Target, the DUF6233 domain-containing protein from Streptomyces: MLEIHAQEQARRERARAEMAFKIQPQRSSSTALLHRGGCSTYPDQVGLISREGAMVALAEPGIEPCEVCRPQTGLLG

Starting antibody Fv, numbered sequentially along each chain: VH: QVQLVQSGAEVKKPGASVKVSCKASGYTLKYYAINWMRQAPGQGLEWMGWIEHENNEATYADKFQGRVTFTLDTSISTAYMELSRLRSDDTAVYYCARSLNLGGYSLRYLTIWGQGTLVTVSS VL: DVVMTQSPLSLPVTLGQPASISCRSSQSLLDSYGNNQLHWYLQKPGQSPQLLIYLASNRHSGVPDRFSGSGSGTDFTLKISRVEAEDVGVYYCMQSLEGPLTFGQGTKLEIK

Structure prediction before any mutation:
């Protein structure tokens, strides 16, 4: 019972992180990448931003969406 | 259209304070820092500091520390700069300008500028 | 404070001719990601400044391709391949590597 509740809480936190977004500054590139919070290619979980923040980021010419996690899907409706 | 619209020109006496407003139109301040600069007549640009919306935290250039206060009113998308104990050499055009500030990621170039506010300090 | 030095301070140019503006910093502007934290602005007569070039070489949206930025570390250049009448104004470089953010003195471009 207690382990089931802890597993459910962990799932909610992972789902919440996957609905959040993050920005990766890139070495040797002037463009940064926008990722979904759960993107495996950029595992850093610091500086998570909201869906609205991600839409603002994609409007910046120096920020591009990650090709692996494709955060732009569902943001540009 | 995305704009920063500043309050009108002010004439003040030495020792007074001035509060300049900077209203965002066509977007929210939520994901930006508002930078404040000034430009004395015939002179170059001088950065005074910035305020980050995300944490409501202001950073001031040392020259202005203790005399300037930056605030935000997010309900009306407006940033404010208050400069106290005015001197005649504070006469300048004051500008606000935005920079992207998202989740600790900061692009420190200034993409949109207000039209400027002339503050004249004369006895 | 990082000191930004522009040259020339006054730049008269014939229409249709190229123009070049130098900006030098008192220390390297390369950040830990390899980006040069150096930007260029144009202040047209009677207007507020507008962004031209960010991170040394990237044109801002709507900036004509006759403008280009180059350089790295401490030496940077803004070039206009063919000056037009609308290019008149004061050009500023600005560093954003370290606070306080600091501007060059400005270069006044005018048509001969």
């Amino acid at each position: 019972m207690l382990e089931i509740h802890a597993q459910e809480q962990a799932r909610r936190e992972r789902a919440r992180a996957e609905m959040a977004f993050k920005i990766q500054p890139q070495r040797s590139s002037s463009t940064a990448l926008l990722h979904r919070g759960g993107c495996s290619t950029y595992p850093d979980q610091v500086g998570l931003i909201s869906r609205e923040g991600a839409m603002v980021a994609l409007a910046e010419p120096g920020i591009e969406p990650c090709e692996v996690c494709r955060p732009q899907t569902g943001l540009l409706g | 259209q995305v704009q920063l619209v500043q309050s009108g020109a002010e004439v003040k006496k030495p020792g007074a304070s001035v509060k300049v407003s900077c209203k965002a139109s066509g977007y929210t301040l939520k994901y930006y820092a508002i930078n404040w600069m000034r430009q004395a007549p015939g002179q170059g640009l001088e950065w005074m500091g910035w305020i980050e919306h995300e944490n409501n935290e202001a950073t001031y250039a040392d020259k202005f520390q203790g005399r300037v206060t930056f605030t935000l009113d997010t309900s009306i998308s407006t940033a404010y700069m208050e400069l106290s104990r005015l001197r005649s050499d504070d006469t300048a055009v004051y500008y606000c300008a935005r920079s992207l500030n998202l989740g600790g990621y900061s692009l420190r170039y200034l993409t949109i500028w207000g039209q400027g506010t002339l503050v004249t300090v004369s006895s | 404070d990082v000191v930004m030095t522009q040259s020339p301070l006054s730049l008269p140019v014939t229409l249709g001719q190229p123009a070049s503006i130098s900006c030098r910093s008192s220390q390297s502007l390369l950040d830990s990601y390899g980006n040069n934290q150096l930007h260029w602005y144009l202040q047209k007569p009677g207007q507020s400044p507008q962004l031209l070039i960010y991170l040394a070489s990237n044109r801002h949206s709507g900036v004509p391709d006759r403008f280009s930025g180059s350089g790295s570390g401490t030496d940077f250049t803004l070039k206009i391949s063919r000056v037009e009448a609308e290019d008149v104004g004061v050009y500023y470089c600005m560093q954003s590597l370290e606070g306080p953010l600091t501007f060059g003195q400005g270069t006044k471009l005018e048509i001969k």

All structures and outcomes below were predicted computationally, and none was tested by experiment.

## Mutant 1: light Y54K

The framework mutation light Y54K left predicted affinity essentially unchanged. The tyrosine had rested against target P61, whereas the lysine only grazed target E60 and P61 and formed no salt bridge with the glutamate. The starting design remained the template.

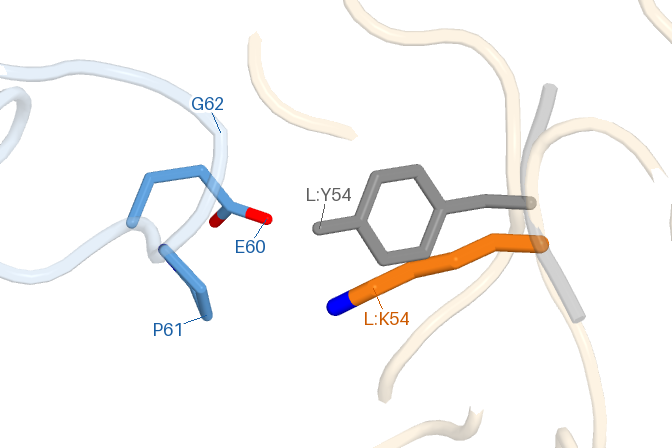
Light Y54K beside target E60, P61 and G62, with the old side chain in gray, the new one in orange and target residues in blue. The close-ups each come from a single predicted structure, whose polar contacts are dashed; only those that persist from model to model count as bonds in the text.

## Mutant 2: heavy Y31K

Predicted affinity fell with heavy Y31K in CDR-H1, and the mutation was dropped. The tyrosine had hydrogen-bonded to target S50 and E52 while lying across the helical residues E52, G53 and V56. The lysine could not be placed reliably, suggesting that a positive charge near target E52 was no substitute for the ring and its hydroxyl.

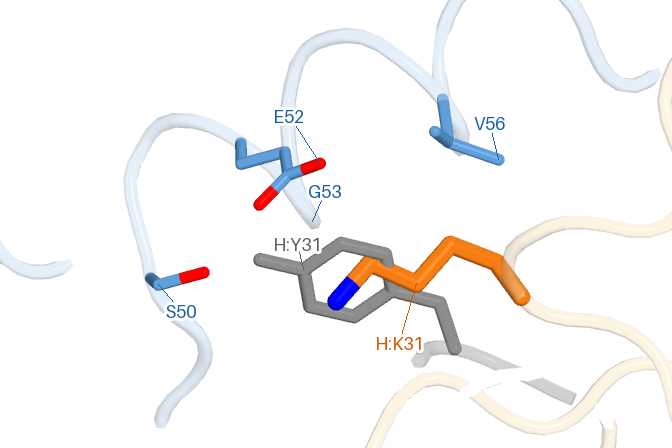
Heavy Y31K with target S50, E52, G53 and V56.

## Mutant 3: light Y54W

Light Y54W was predicted to boost binding. Where the tyrosine had packed only against target P61, the tryptophan also reached S30 and G62. Its broader ring probably helped by spanning two target loops. This mutant became the template.

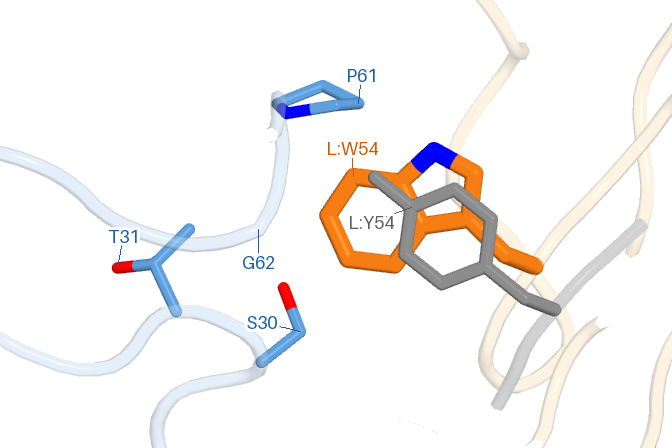
Light Y54W with target S30, T31, P61 and G62.

## Mutant 4: heavy L107R

With heavy L107R in CDR-H3, predicted affinity rose. The leucine had made a hydrophobic contact with target I63. The arginine instead lay against target G62 and hydrogen-bonded to the backbone of S30 and G62, plausibly because its guanidinium group suited exposed loop carbonyls. Elsewhere, heavy R98 gained a salt bridge to target E60, and heavy L102 lost contact with target I49. The mutation joined light Y54W in the template.

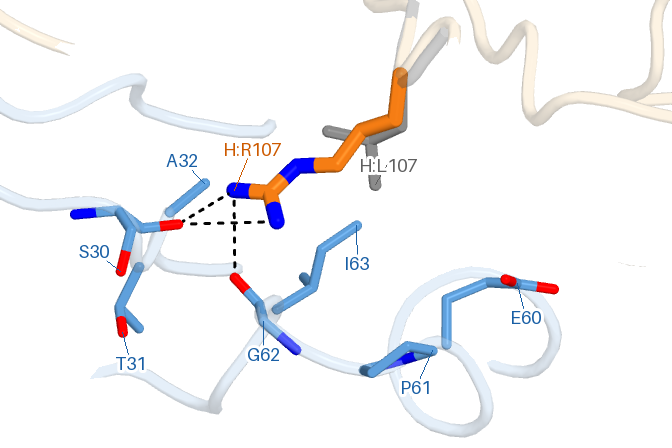
Heavy L107R with target S30 to A32 and E60 to I63.

## Mutant 5: light W54Y

The reversion light W54Y made little difference to predicted affinity. The tyrosine only skimmed target P61 and G62, where the tryptophan had packed, while heavy L102 regained target I49. The larger ring may have mattered less once heavy R107 engaged the same loops. The template kept the tryptophan.

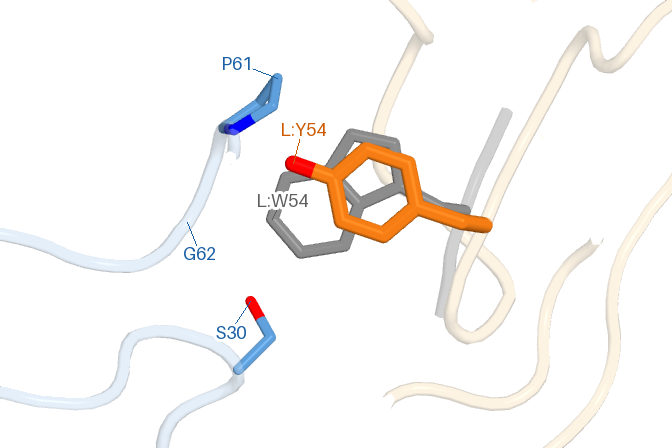
Light W54Y near target S30, P61 and G62.

## Mutant 6: light Y33K

Light Y33K in CDR-L1 was predicted to diminish binding and was not retained. The lysine preserved both the packing against target P25 and the backbone-to-backbone hydrogen bond with S28, but neighboring light S32 lost its backbone hydrogen bond to target R27. The aromatic ring may have helped hold CDR-L1 in register with this target loop.

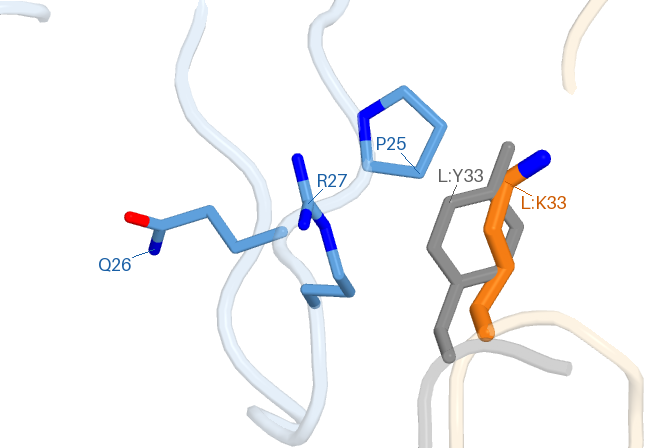
Light Y33K alongside target P25, Q26 and R27.

## Mutant 7: light N35Y

Predicted affinity decreased with light N35Y, also in CDR-L1. The asparagine had hydrogen-bonded to the backbone of target S29 and S30. The tyrosine bonded to that of Q26 and S29 and packed against S29 and S30. Although heavy L102 recovered target I49, heavy Y32 and R98 lost their polar links to target E60, and heavy Y105 lost target I63. The added bulk seemed to shift the wider interface, and the template kept the asparagine.

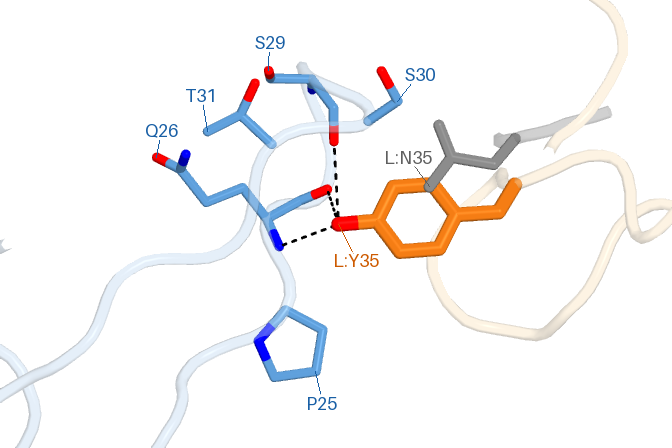
Light N35Y with target P25, Q26, S29, S30 and T31.

## Mutant 8: heavy K30H and L102Y

Combining heavy K30H in CDR-H1 with heavy L102Y in CDR-H3 gave much lower predicted affinity. The lysine had only brushed target E52 in this template, and the histidine made no lasting contact. The leucine had nestled against target I23, G53 and A57, whereas the tyrosine contacted I49 and G53 and hydrogen-bonded to the G53 backbone. A larger, more polar residue may have fitted this hydrophobic patch poorly, but the mutations were not tried separately. Both were discarded.

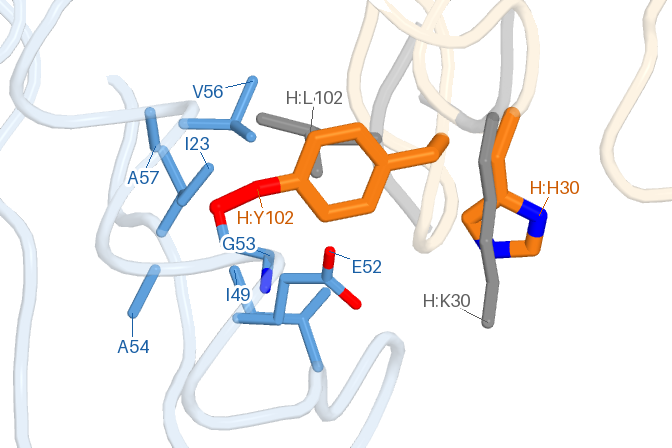
Heavy L102Y and K30H with target I23, I49, E52, G53, A54, V56 and A57.

## Mutant 9: heavy R107Y

Heavy R107Y lowered predicted affinity. The tyrosine packed against and hydrogen-bonded to target E60, giving up the arginine's bonds to the backbone of target S30 and G62. Together with the leucine comparison, this suggested that linking the two loops was the most useful role found for this position. Arginine stayed in the template.

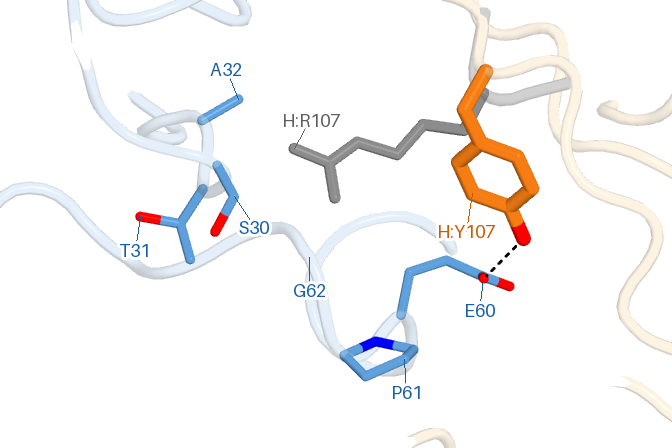
Heavy R107Y with target S30 to A32 and E60 to G62.

## Mutant 10: light S32D

Predicted affinity held steady with light S32D in CDR-L1. The aspartate kept the serine's hydrogen bond to target R27. Because that bond came from the binder's backbone, the side chain apparently mattered little. The template was unchanged.

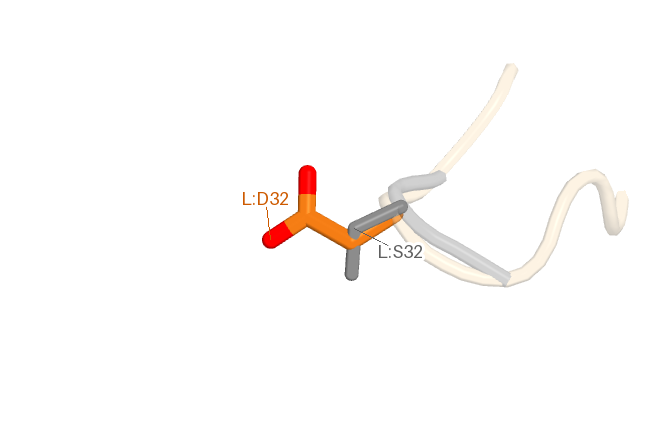
Light S32D, with no target residue near enough to be drawn.

## Mutant 11: light S32T

Light S32T likewise had no appreciable effect on predicted affinity and was not adopted. The backbone hydrogen bond to target R27 again survived. Heavy Y32 and R98 lost their polar links to target E60, which suggested that these were dispensable and could not alone explain the result for light N35Y.

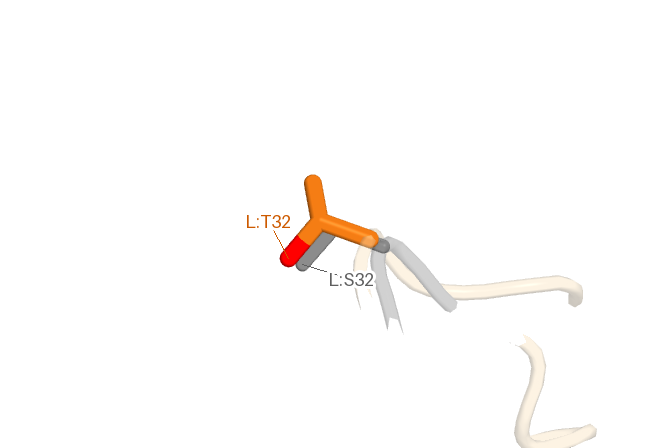
Light S32T, with no target residue within drawing distance.

## Mutant 12: light Y33F

With light Y33F, predicted affinity was comparable to that of the template, which was retained. The phenylalanine kept the contact with target P25 and the backbone pairing with S28, and also packed against R27. Set beside the lysine mutant, this pointed to the ring as the useful feature and the hydroxyl as optional.

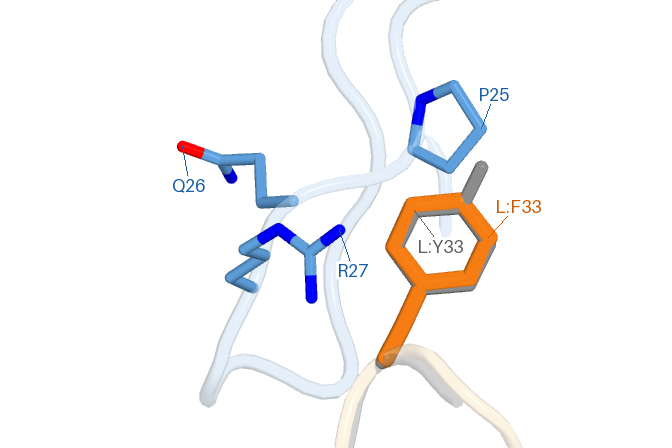
Light Y33F alongside target P25, Q26 and R27.

## Mutant 13: heavy Y31T and light W54Y

Predicted affinity fell when heavy Y31T was paired with light W54Y, and neither was carried forward. The threonine touched only target V56, forfeiting the hydrogen bonds to S50 and E52 and the packing against E52 and G53. Light Y54 scarcely reached target P61. Heavy R98 lost its salt bridge to target E60 and heavy Y105 lost target I63, while heavy L102 regained target I49. Since the reversion alone had been neutral, the loss of heavy Y31 was the likelier cause.

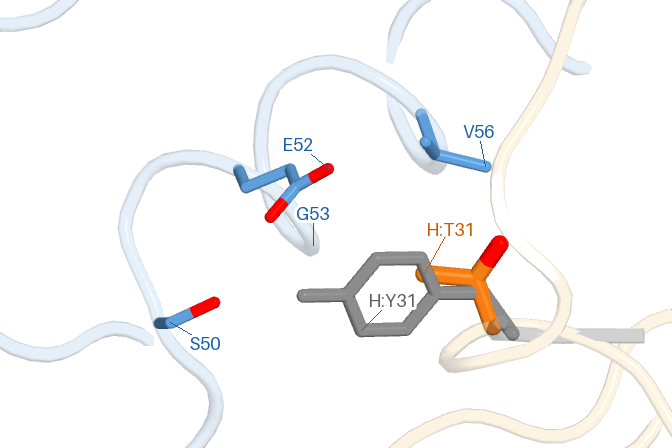
Heavy Y31T with target S50, E52, G53 and V56.

## Mutant 14: heavy Y32F

Heavy Y32F in CDR-H1 left predicted affinity about the same. The ring still lay against target V56, but the hydrogen bond to E60 disappeared with the hydroxyl, again implying that this bond contributed little. The template kept the tyrosine.

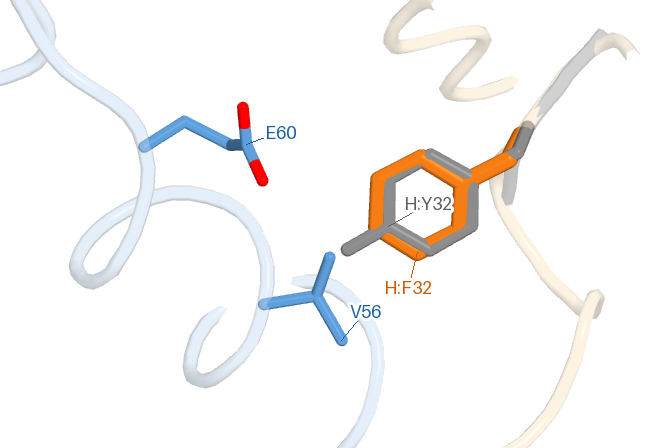
Heavy Y32F near target V56 and E60.

## Mutant 15: heavy Y105F and Y109F

Together, heavy Y105F and Y109F in CDR-H3 increased predicted affinity, and both entered the template. Heavy F105 kept the tyrosine's contacts with target I23, P25, A32 and I63. Heavy F109 packed against target P61, where the tyrosine had hydrogen-bonded to its backbone, and heavy L102 regained target I49. Removing the hydroxyls may have suited these nonpolar surfaces, although neither mutation could be credited individually.

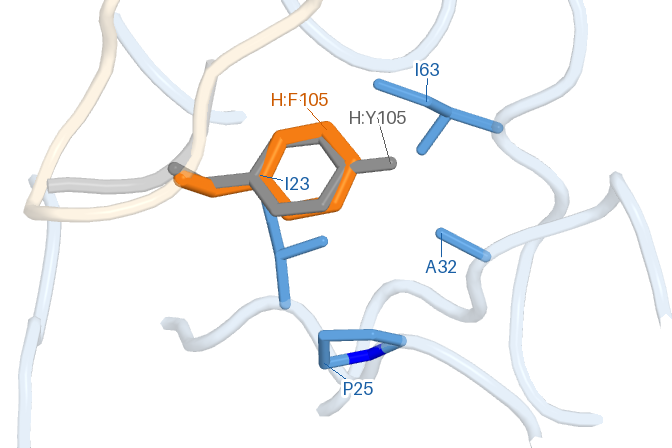
Heavy Y105F with target I23, P25, A32 and I63.

## Final design

The best design carried light Y54W and heavy Y105F, L107R and Y109F: VH: QVQLVQSGAEVKKPGASVKVSCKASGYTLKYYAINWMRQAPGQGLEWMGWIEHENNEATYADKFQGRVTFTLDTSISTAYMELSRLRSDDTAVYYCARSLNLGGFSRRFLTIWGQGTLVTVSS VL: DVVMTQSPLSLPVTLGQPASISCRSSQSLLDSYGNNQLHWYLQKPGQSPQLLIWLASNRHSGVPDRFSGSGSGTDFTLKISRVEAEDVGVYYCMQSLEGPLTFGQGTKLEIK

Its predicted affinity was much higher than that of the starting Fv, and its interface was modelled with moderate confidence.

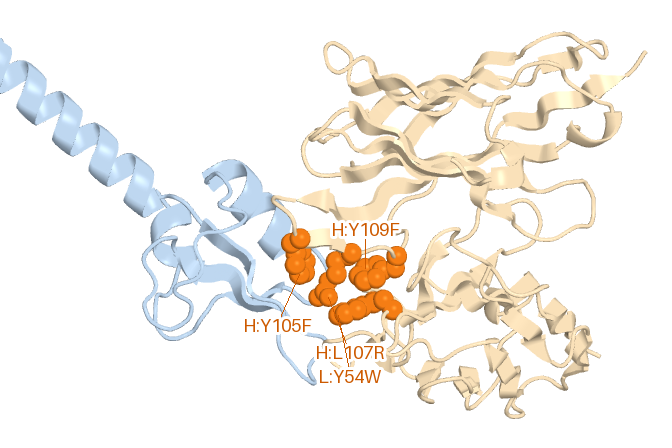
The whole final complex, with the target in pale blue, the binder in pale orange and side chains that differ from the start as orange spheres.

## What the predictions favored

Along the target helix, the predictions favored tyrosine at heavy 31, combining ring packing with hydrogen bonds to target S50 and E52. Heavy L102 and F105 covered the adjacent hydrophobic surface, and phenylalanines at heavy 105 and 109 were favored as a pair. The target loops around S30 and G62 were best served by arginine at heavy 107, which bonded to both backbones. Tryptophan at light 54 also spanned them, though its advantage appeared only before the arginine was present. Along target P25 to S30, the preference was for an aromatic ring at light 33 and the compact, polar asparagine at light 35.

The predictions disfavored lysine at heavy 31 or light 33, tyrosine at light 35 or heavy 107, probably threonine at heavy 31, and especially heavy K30H combined with L102Y. Aspartate or threonine at light 32 and removal of the hydroxyl from light Y33 or heavy Y32 were tolerated without predicted gain.